# Substitutions in a nanobody against a Bacillota peptidase M4 domain-containing protein

The surface that the nanobody covers is formed by the end of a helix, neighbouring loops and parts of two strands, and it mixes hydrophobic side chains with polar and charged ones. It belongs to a peptidase M4 domain-containing protein from Bacillota, of which the sequence below may be a single domain.

Target sequence: MLRYYYNTWDYWINYRIDIETAIRIALRQVPGRVIKAELDTENGLLVYEVKILTDYGVYEVKINADTGRIIEIDRD

Starting nanobody: QVQLVESGGGLVQAGGSLRLSCAASGSVTISLMAGWYRQAPGKQRELVAAIVSDASPNYADSVKGRFTLSRDNAKNTVYLQMNSLKPEDTAVYYCNVYWGDSYWGQGTQVTVSS

Predicted starting complex, target first:
């Protein structure tokens, strides 16, 4: 099965962002120091959860892993 | 030229209310991270209230239920509504904004008399 991608063996999955991209998205909205980042499933969505330490406390940024859109930002 | 202009402080009797404003000008916006600190004589500066991006405002335990933080992005201004004021709320209140760097107001005095 042919795949068109940025390496020789993959296809179509390029709409899923990687964890490094999720961290960059999170840091643009919540400047600070990343202390944890993980991929999880919430309400049927694949979600990156990025925890950032700031002077105002620890915040968690949830990012849709398929679109890169921020779902929510909450104090941890 | 970045400027944070604080206003709304003053002298008030216990149980009264004050509304602090912090208007940011120049290239700084309050949309990412903004908050209020206070420092009473002889004490360390403490965080009173903060708003980060779209998260709900966060408050120090000593002011929860009495203080409300809000912002108006169109006016580039953050507000601290202080109700049911107590003498222990007496302090210099400082606005803080993060936008590529940390910016501070010069402080506004709040004095709550018995």
């Amino acid at each position: 099965m042919l795949r068109y991608y940025y390496n020789t063996w993959d296809y179509w999955i390029n709409y899923r962002i990687d964890i490094e991209t999720a961290i960059r998205i999170a840091l643009r909205q919540v400047p600070g120091r990343v202390i944890k980042a993980e991929l999880d499933t919430e309400n049927g969505l694949l979600v990156y959860e990025v925890k950032i330490l700031t002077d105002y406390g620890v915040y968690e940024v949830k990012i849709n892993a398929d679109t890169g859109r921020i779902i929510e930002i909450d104090r941890d | 030229q970045v400027q944070l202009v604080e206003s709304g402080g003053g002298l008030v009797q216990a149980g009264g209310s004050l509304r602090l404003s912090c208007a940011a000008s120049g290239s700084v916006t309050i949309s990412l991270m903004a908050g209020w600190y206070r420092q009473a004589p002889g004490k360390q500066r403490e965080l009173v209230a903060a708003i980060v991006s779209d998260a709900s405002p966060n408050y120090a335990d000593s002011v929860k239920g009495r203080f409300t933080l809000s912002r108006d992005n169109a006016k580039n201004t953050v507000y601290l509504q202080m109700n049911s004021l107590k003498p222990e709320d007496t302090a210099v209140y400082y606005c803080n904004v993060y936008w590529g760097d940390s910016y501070w107001g010069q402080g506004t005095q709040v004095t709550v008399s018995s």

All structures and effects on binding described here are computational predictions, and none is measured. Numbering runs sequentially along each chain, without an antibody numbering scheme.

In the starting model, the target's loop residue Tyr56 is surrounded by binder residues Met33, Tyr37, Leu47, Ala50 and Val52, and is hydrogen bonded by Gly35 and Asn96. Binder Leu32 lies against target Gln29 and Pro31, while the CDR2 loop reaches from the helix across to the strands. Each round alters the binder and is compared with the parent, the best design up to that point.

## Round 1: p.Ser53Tyr

Here p.Ser53Tyr is predicted to lower binding sharply. In the parent, CDR2 residue Ser53 hydrogen bonds to Gln29 on the target helix. The variant cannot be placed reliably on the target, perhaps because the site has no room for an aromatic ring.

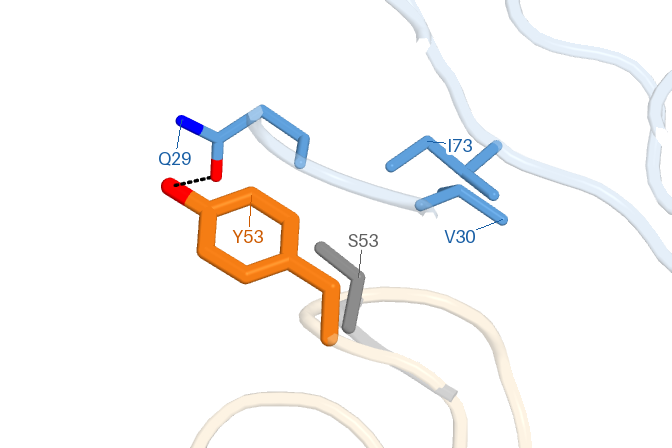
p.Ser53Tyr beside target Gln29, Val30 and Ile73, with the old side chain gray, the new one orange and target residues blue. Here and below, any dashes link polar atoms that lie close in one sampled model; the text follows the consensus of the predictions, so the two can differ.

## Round 2: p.Val52Thr, p.Ala55Leu and p.Asn96Asp

My expectation is that p.Val52Thr, p.Ala55Leu and p.Asn96Asp together weaken binding greatly. In CDR2, Val52 rests on target Val30, Tyr56 and Tyr59, and Ala55 on Tyr59 and Ile73; in CDR3, Asn96 bonds to target Tyr56. No dependable complex emerges, and the added polarity, bulk and charge cannot be judged separately.

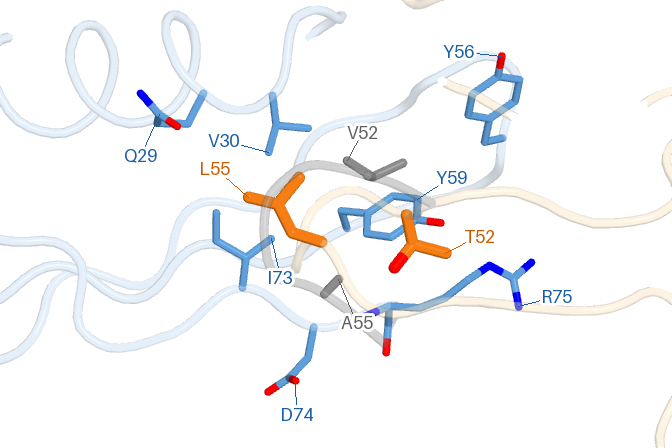
p.Ala55Leu and p.Val52Thr laid onto the parent's pose, near target Val30, Tyr56, Tyr59 and Ile73.

## Round 3: p.Ser53Thr

Carrying p.Ser53Thr, the binder is predicted to be severely impaired relative to the parent. Threonine retains a hydroxyl that could bond to target Gln29, yet the binding mode becomes uncertain. Even one extra methyl group seems difficult to accommodate.

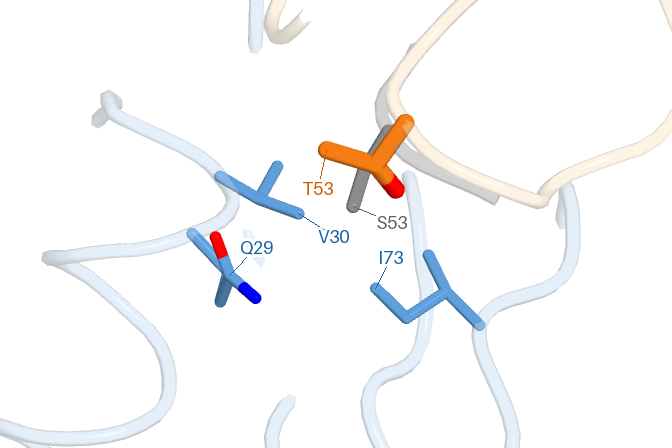
p.Ser53Thr with target Gln29, Val30 and Ile73.

## Round 4: p.Tyr98Arg

Here p.Tyr98Arg raises predicted binding. The CDR3 tyrosine has no consistent contact with the target, whereas arginine forms a salt bridge with target Asp55 and lies against Tyr56. Its long, positively charged side chain appears well matched to this acidic loop position. The variant becomes the parent.

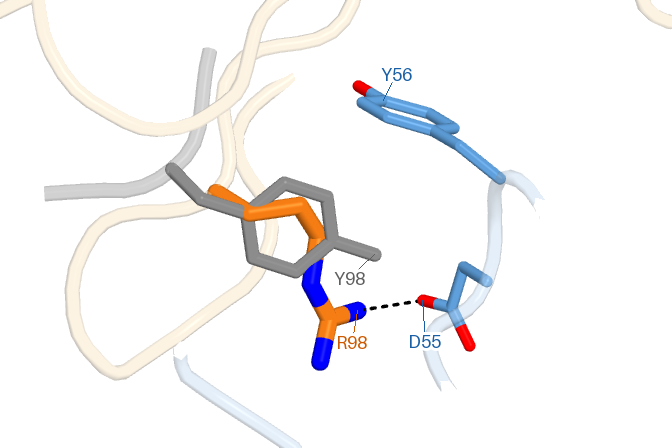
p.Tyr98Arg with target Asp55 and Tyr56.

## Round 5: p.Ala34Tyr, p.Val52Met and p.Asn96Leu

I expect p.Ala34Tyr, p.Val52Met and p.Asn96Leu, taken together, to weaken binding considerably. All three positions border target Tyr56, although Ala34 in CDR1 only grazes it. The model finds no convincing arrangement. Crowding is plausible, as is the loss of the Asn96 side chain's hydrogen bonding, but neither is tested alone.

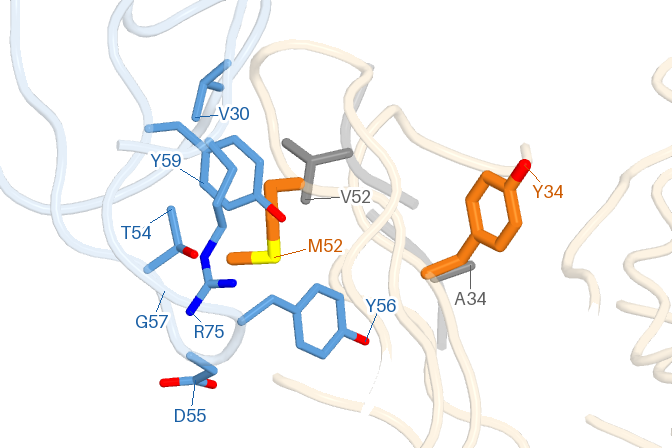
p.Val52Met and p.Ala34Tyr laid onto the parent's pose, near target Val30, Tyr56 and Tyr59.

## Round 6: p.Asn58Phe

With p.Asn58Phe, the binder improves on the parent in predicted binding. Asn58 in CDR2 both touches and hydrogen bonds to Arg75 on a target strand. Phenylalanine gives up the bond but stays against the arginine, where an aromatic face may suit the flat, cationic guanidinium group. Binder Arg98 meanwhile loses its packing against target Tyr56. The substitution is carried forward.

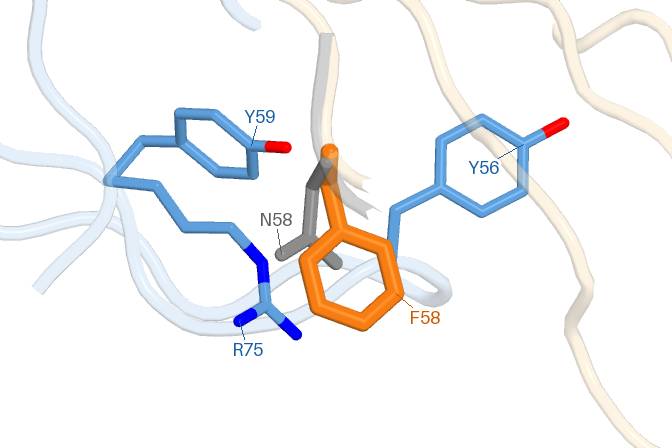
p.Asn58Phe with target Tyr56, Tyr59 and Arg75.

## Round 7: p.Thr29Ser, p.Ala34Gln and p.Ser56Arg

Here p.Thr29Ser, p.Ala34Gln and p.Ser56Arg jointly raise computed binding. In CDR1, position 29 remains without a stable contact, and Gln34 brushes target Tyr56 as alanine did. In CDR2, Arg56 gains only a marginal contact with target Ile73. These contacts do not explain the gain or single out its source. All three substitutions enter the parent.

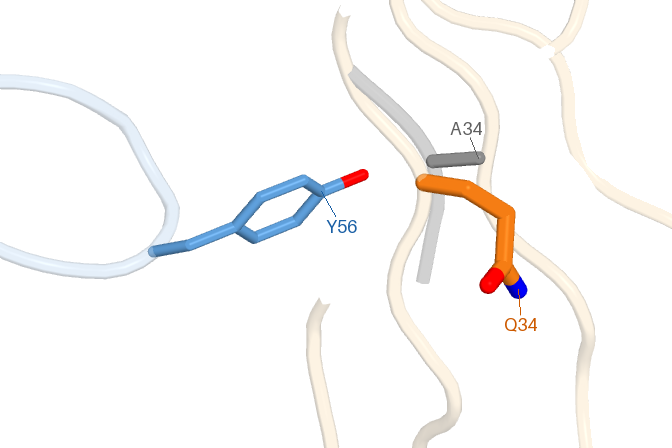
p.Ala34Gln with target Tyr56.

## Round 8: p.Ala55Phe

The prediction is that p.Ala55Phe weakens binding greatly. Binder Ala55 sits against target Tyr59 and Ile73; phenylalanine keeps Ile73 but exchanges Tyr59 for Ile70. Framework Tyr37 also gains a hydrogen bond to the backbone of target Asp55. The ring probably exceeds the available space and disturbs the fit.

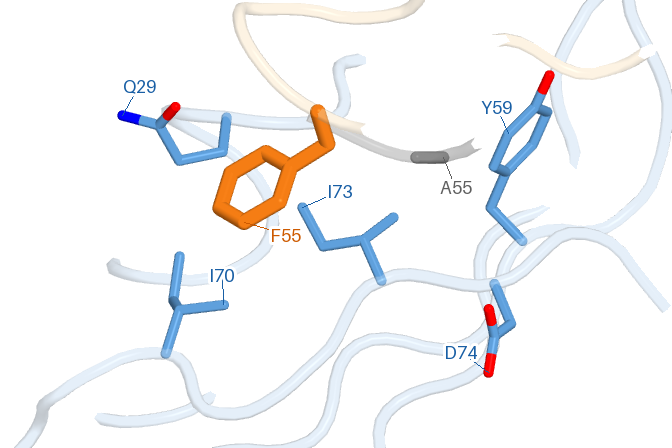
p.Ala55Phe with target Tyr59, Ile70 and Ile73.

## Round 9: p.Phe58Lys

Carrying p.Phe58Lys, the binder falls far below the parent in predicted binding, and its placement is unresolved. Lysine puts a positive charge where phenylalanine meets target Arg75, so repulsion is a likely cause.

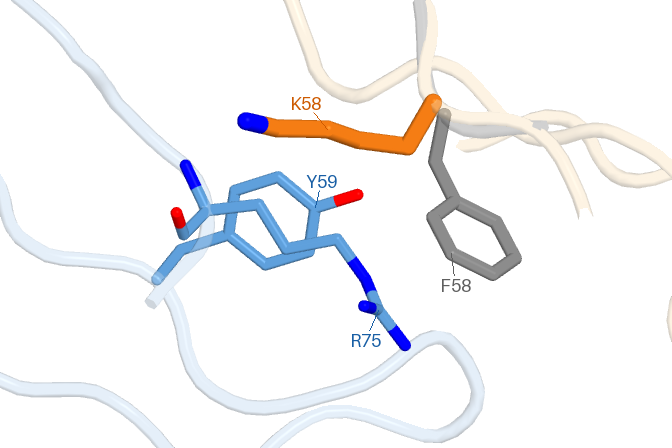
p.Phe58Lys laid onto the parent's pose, near target Tyr59 and Arg75.

## Round 10: p.Leu32Thr, p.Ser53Asn and p.Arg98Tyr

Here p.Leu32Thr, p.Ser53Asn and p.Arg98Tyr lower modelled binding steeply. Asn53 keeps a hydrogen bond to target Gln29, adds one to its backbone and reaches Ile73. However, Thr32 in CDR1 loses leucine's hold on target Pro31 and scarcely meets Gln29, while Tyr98 trades the salt bridge with target Asp55 for contact with Pro31. The losses may outweigh the gains, although the individual contributions are unknown.

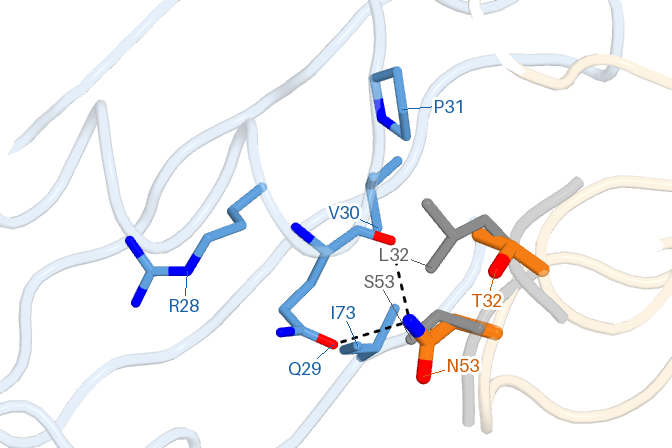
p.Ser53Asn and p.Leu32Thr with target Gln29, Pro31 and Ile73.

## Round 11: p.Phe58Gly

I expect p.Phe58Gly to weaken binding. Without a side chain, the position makes only faint contact with target Arg75. The lost surface, and possibly a more flexible backbone, would account for the decline.

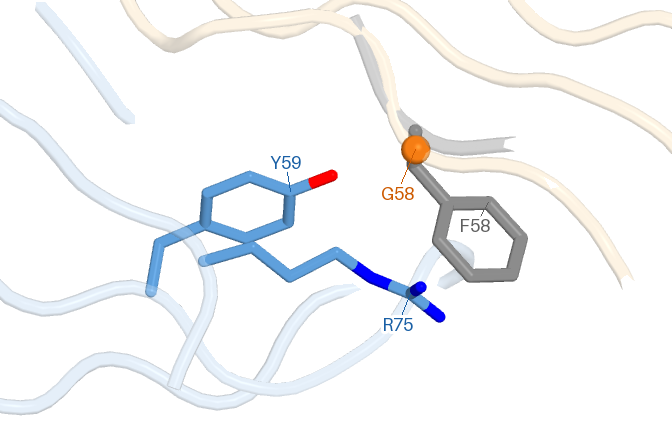
p.Phe58Gly with target Tyr59 and Arg75.

## Round 12: p.Ala55Pro

With p.Ala55Pro, the binder is predicted to bind much less well than the parent. No trustworthy complex replaces the one in which alanine meets target Tyr59 and Ile73. Proline adds bulk and restricts the backbone, either of which could distort CDR2.

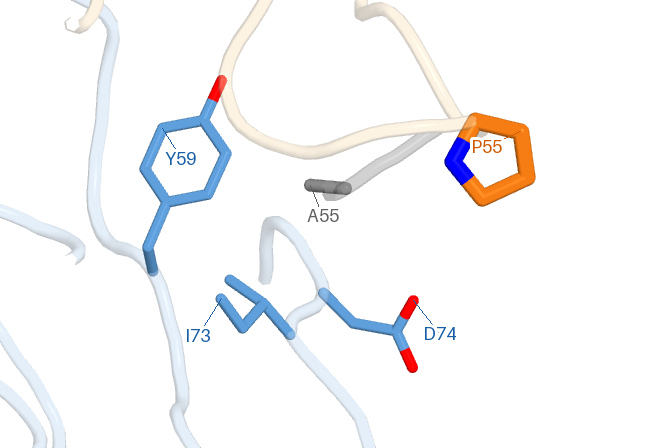
p.Ala55Pro laid onto the parent's pose, near target Tyr59, Ile73 and Asp74.

## Round 13: p.Val52Pro

Here p.Val52Pro causes a large fall in predicted binding and leaves the docking uncertain. Valine supplies a branched hydrophobic group to target Val30, Tyr56 and Tyr59. Proline lacks both that shape and a backbone amide hydrogen, and may unsettle the start of the loop.

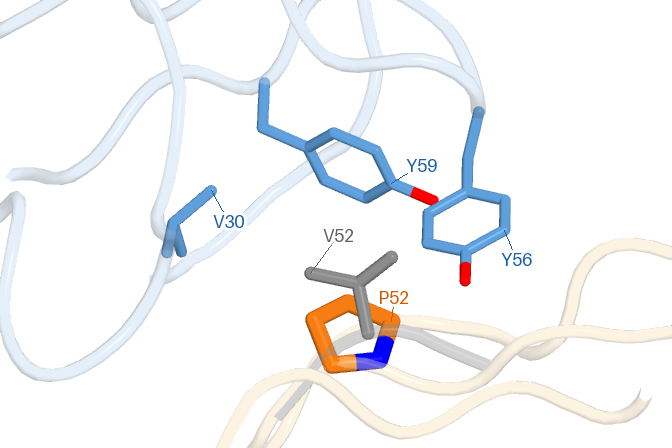
p.Val52Pro with target Val30, Tyr56 and Tyr59.

## Round 14: p.Val52Ile

My expectation is that p.Val52Ile leaves binding essentially unchanged. Isoleucine preserves all of valine's partners and reaches target Thr54, which binder Met33 in turn relinquishes. Binder Ser53 gains a bond to the backbone of target Gln29. A similar branched side chain apparently fits without net benefit, and the parent keeps valine.

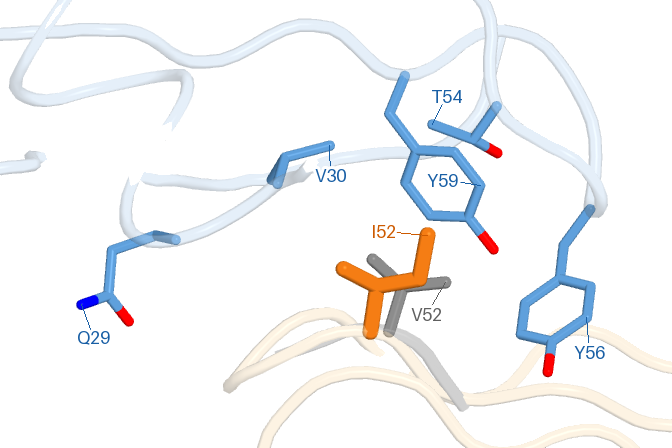
p.Val52Ile with target Val30, Thr54, Tyr56 and Tyr59.

## Round 15: p.Leu32Ser, p.Arg56Lys and p.Asn96Lys

Carrying p.Leu32Ser, p.Arg56Lys and p.Asn96Lys, the binder is heavily impaired in computed binding and docks differently. Neither Ser32 nor Lys56 holds a lasting contact. Lys96 abandons target Tyr56 for salt bridges with Glu72 and Asp74. These charge pairs seem a poor exchange for the original interface, though no single substitution can be blamed.

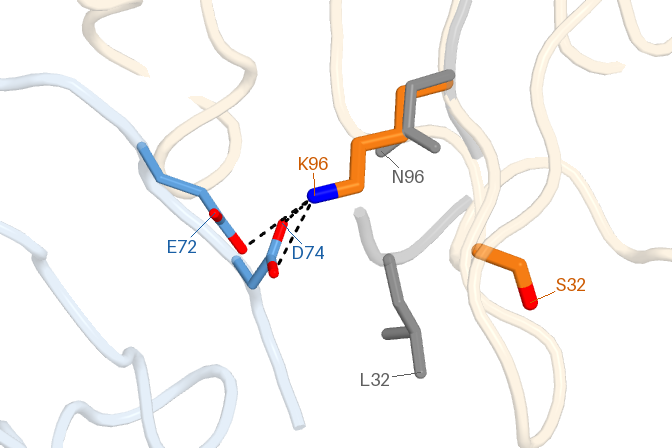
p.Asn96Lys and p.Leu32Ser, with the old binder laid onto the new pose and target Glu72 and Asp74 drawn.

## Round 16: p.Ala55Val

Here p.Ala55Val is predicted to lower binding drastically. Valine touches the same target residues as alanine, Tyr59 and Ile73, so the contacts offer no explanation. Together with the phenylalanine and proline variants, it suggests a tight limit on size.

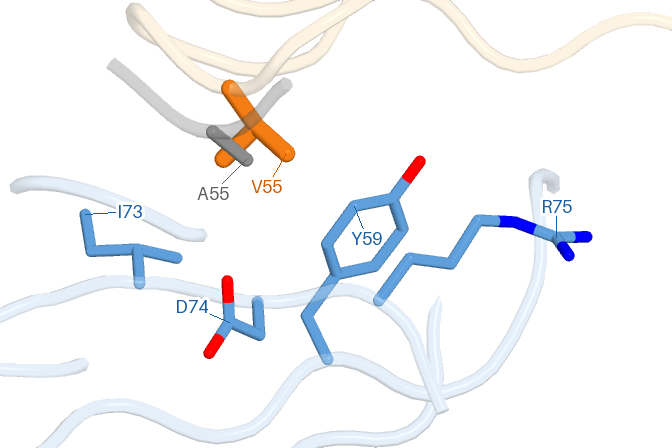
p.Ala55Val with target Tyr59, Ile73, Asp74 and Arg75.

## Round 17: p.Ser53Ile

I expect p.Ser53Ile to weaken binding severely. Isoleucine replaces the hydrogen bond to target Gln29 with packing against Gln29 and Ile73. Binder Tyr37 gains a bond to the backbone of target Asp55, but binder Leu32 loses Gln29 and Pro31, and Val52 loses Val30. The larger side chain appears to lever its neighbours away from the target.

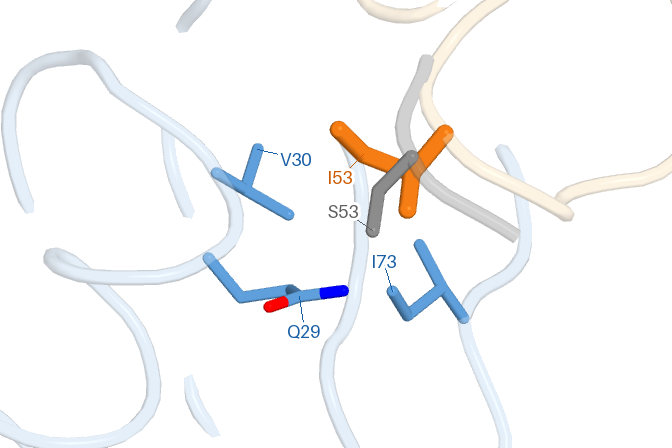
p.Ser53Ile with target Gln29, Val30 and Ile73.

## Round 18: p.Phe58Asn

With p.Phe58Asn, the binder roughly matches the parent in predicted binding. The restored asparagine still rests against target Arg75. This qualifies round 6: the advantage of the ring is not reproduced in the present background, and either neutral side chain may serve. Phenylalanine is retained.

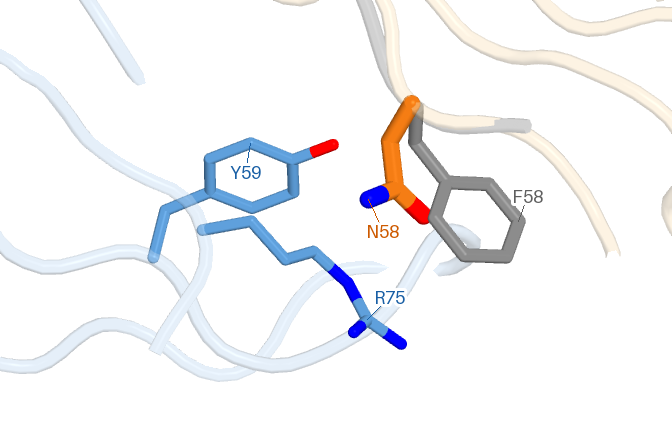
p.Phe58Asn with target Tyr59 and Arg75.

## Round 19: p.Val97Leu

Here p.Val97Leu lowers predicted binding. Both residues only skim target Tyr56, so the contacts leave the decline unexplained. An indirect effect on CDR3, between binder Asn96 and Arg98, is possible. The parent stands.

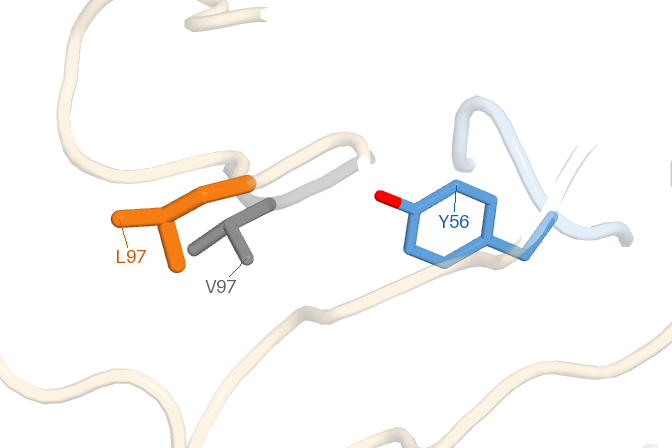
p.Val97Leu with target Tyr56.

## The resulting design

The best design is that of round 7, which carries p.Thr29Ser, p.Ala34Gln, p.Ser56Arg, p.Asn58Phe and p.Tyr98Arg. Its interface is modelled with confidence, and its predicted binding is far better than that of the starting nanobody.

Final sequence: QVQLVESGGGLVQAGGSLRLSCAASGSVSISLMQGWYRQAPGKQRELVAAIVSDARPFYADSVKGRFTLSRDNAKNTVYLQMNSLKPEDTAVYYCNVRWGDSYWGQGTQVTVSS

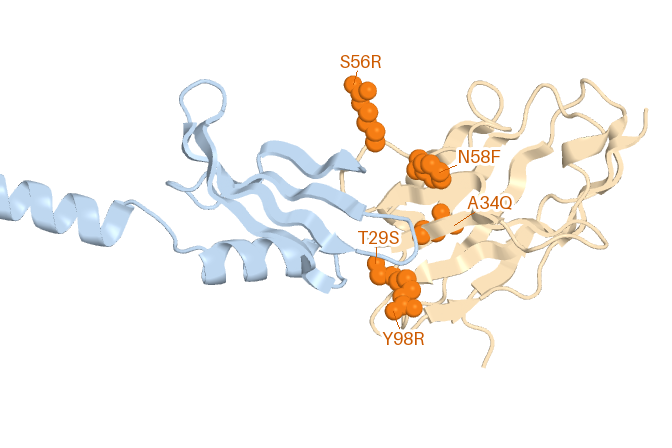
The whole final complex, with the target pale blue, the binder pale orange and side chains that differ from the start as orange spheres.

## What the target asks of a binder

The predictions favor a binder that encloses target Tyr56 with Met33, Tyr37, Leu47, Ala50 and a branched hydrophobic residue, valine or isoleucine, at position 52, while Gly35 and Asn96 supply hydrogen bonds. Binder Leu32 covers target Gln29 and Pro31. Every variant altering Leu32 or Asn96 fares much worse, although always with other substitutions present.

At the charged margins, the models favor arginine at binder position 98, opposite target Asp55, and a neutral side chain, phenylalanine or asparagine, at position 58, opposite target Arg75. Lysine and glycine at 58 are disfavored, as are proline at 52 and leucine at 97.

Where CDR2 meets the helix and strands, the predictions favor small residues: serine at binder position 53, bonding to target Gln29, and alanine at 55, against target Tyr59 and Ile73. Enlarging either is best avoided, since even threonine at 53 or valine at 55 brings a large loss of predicted binding.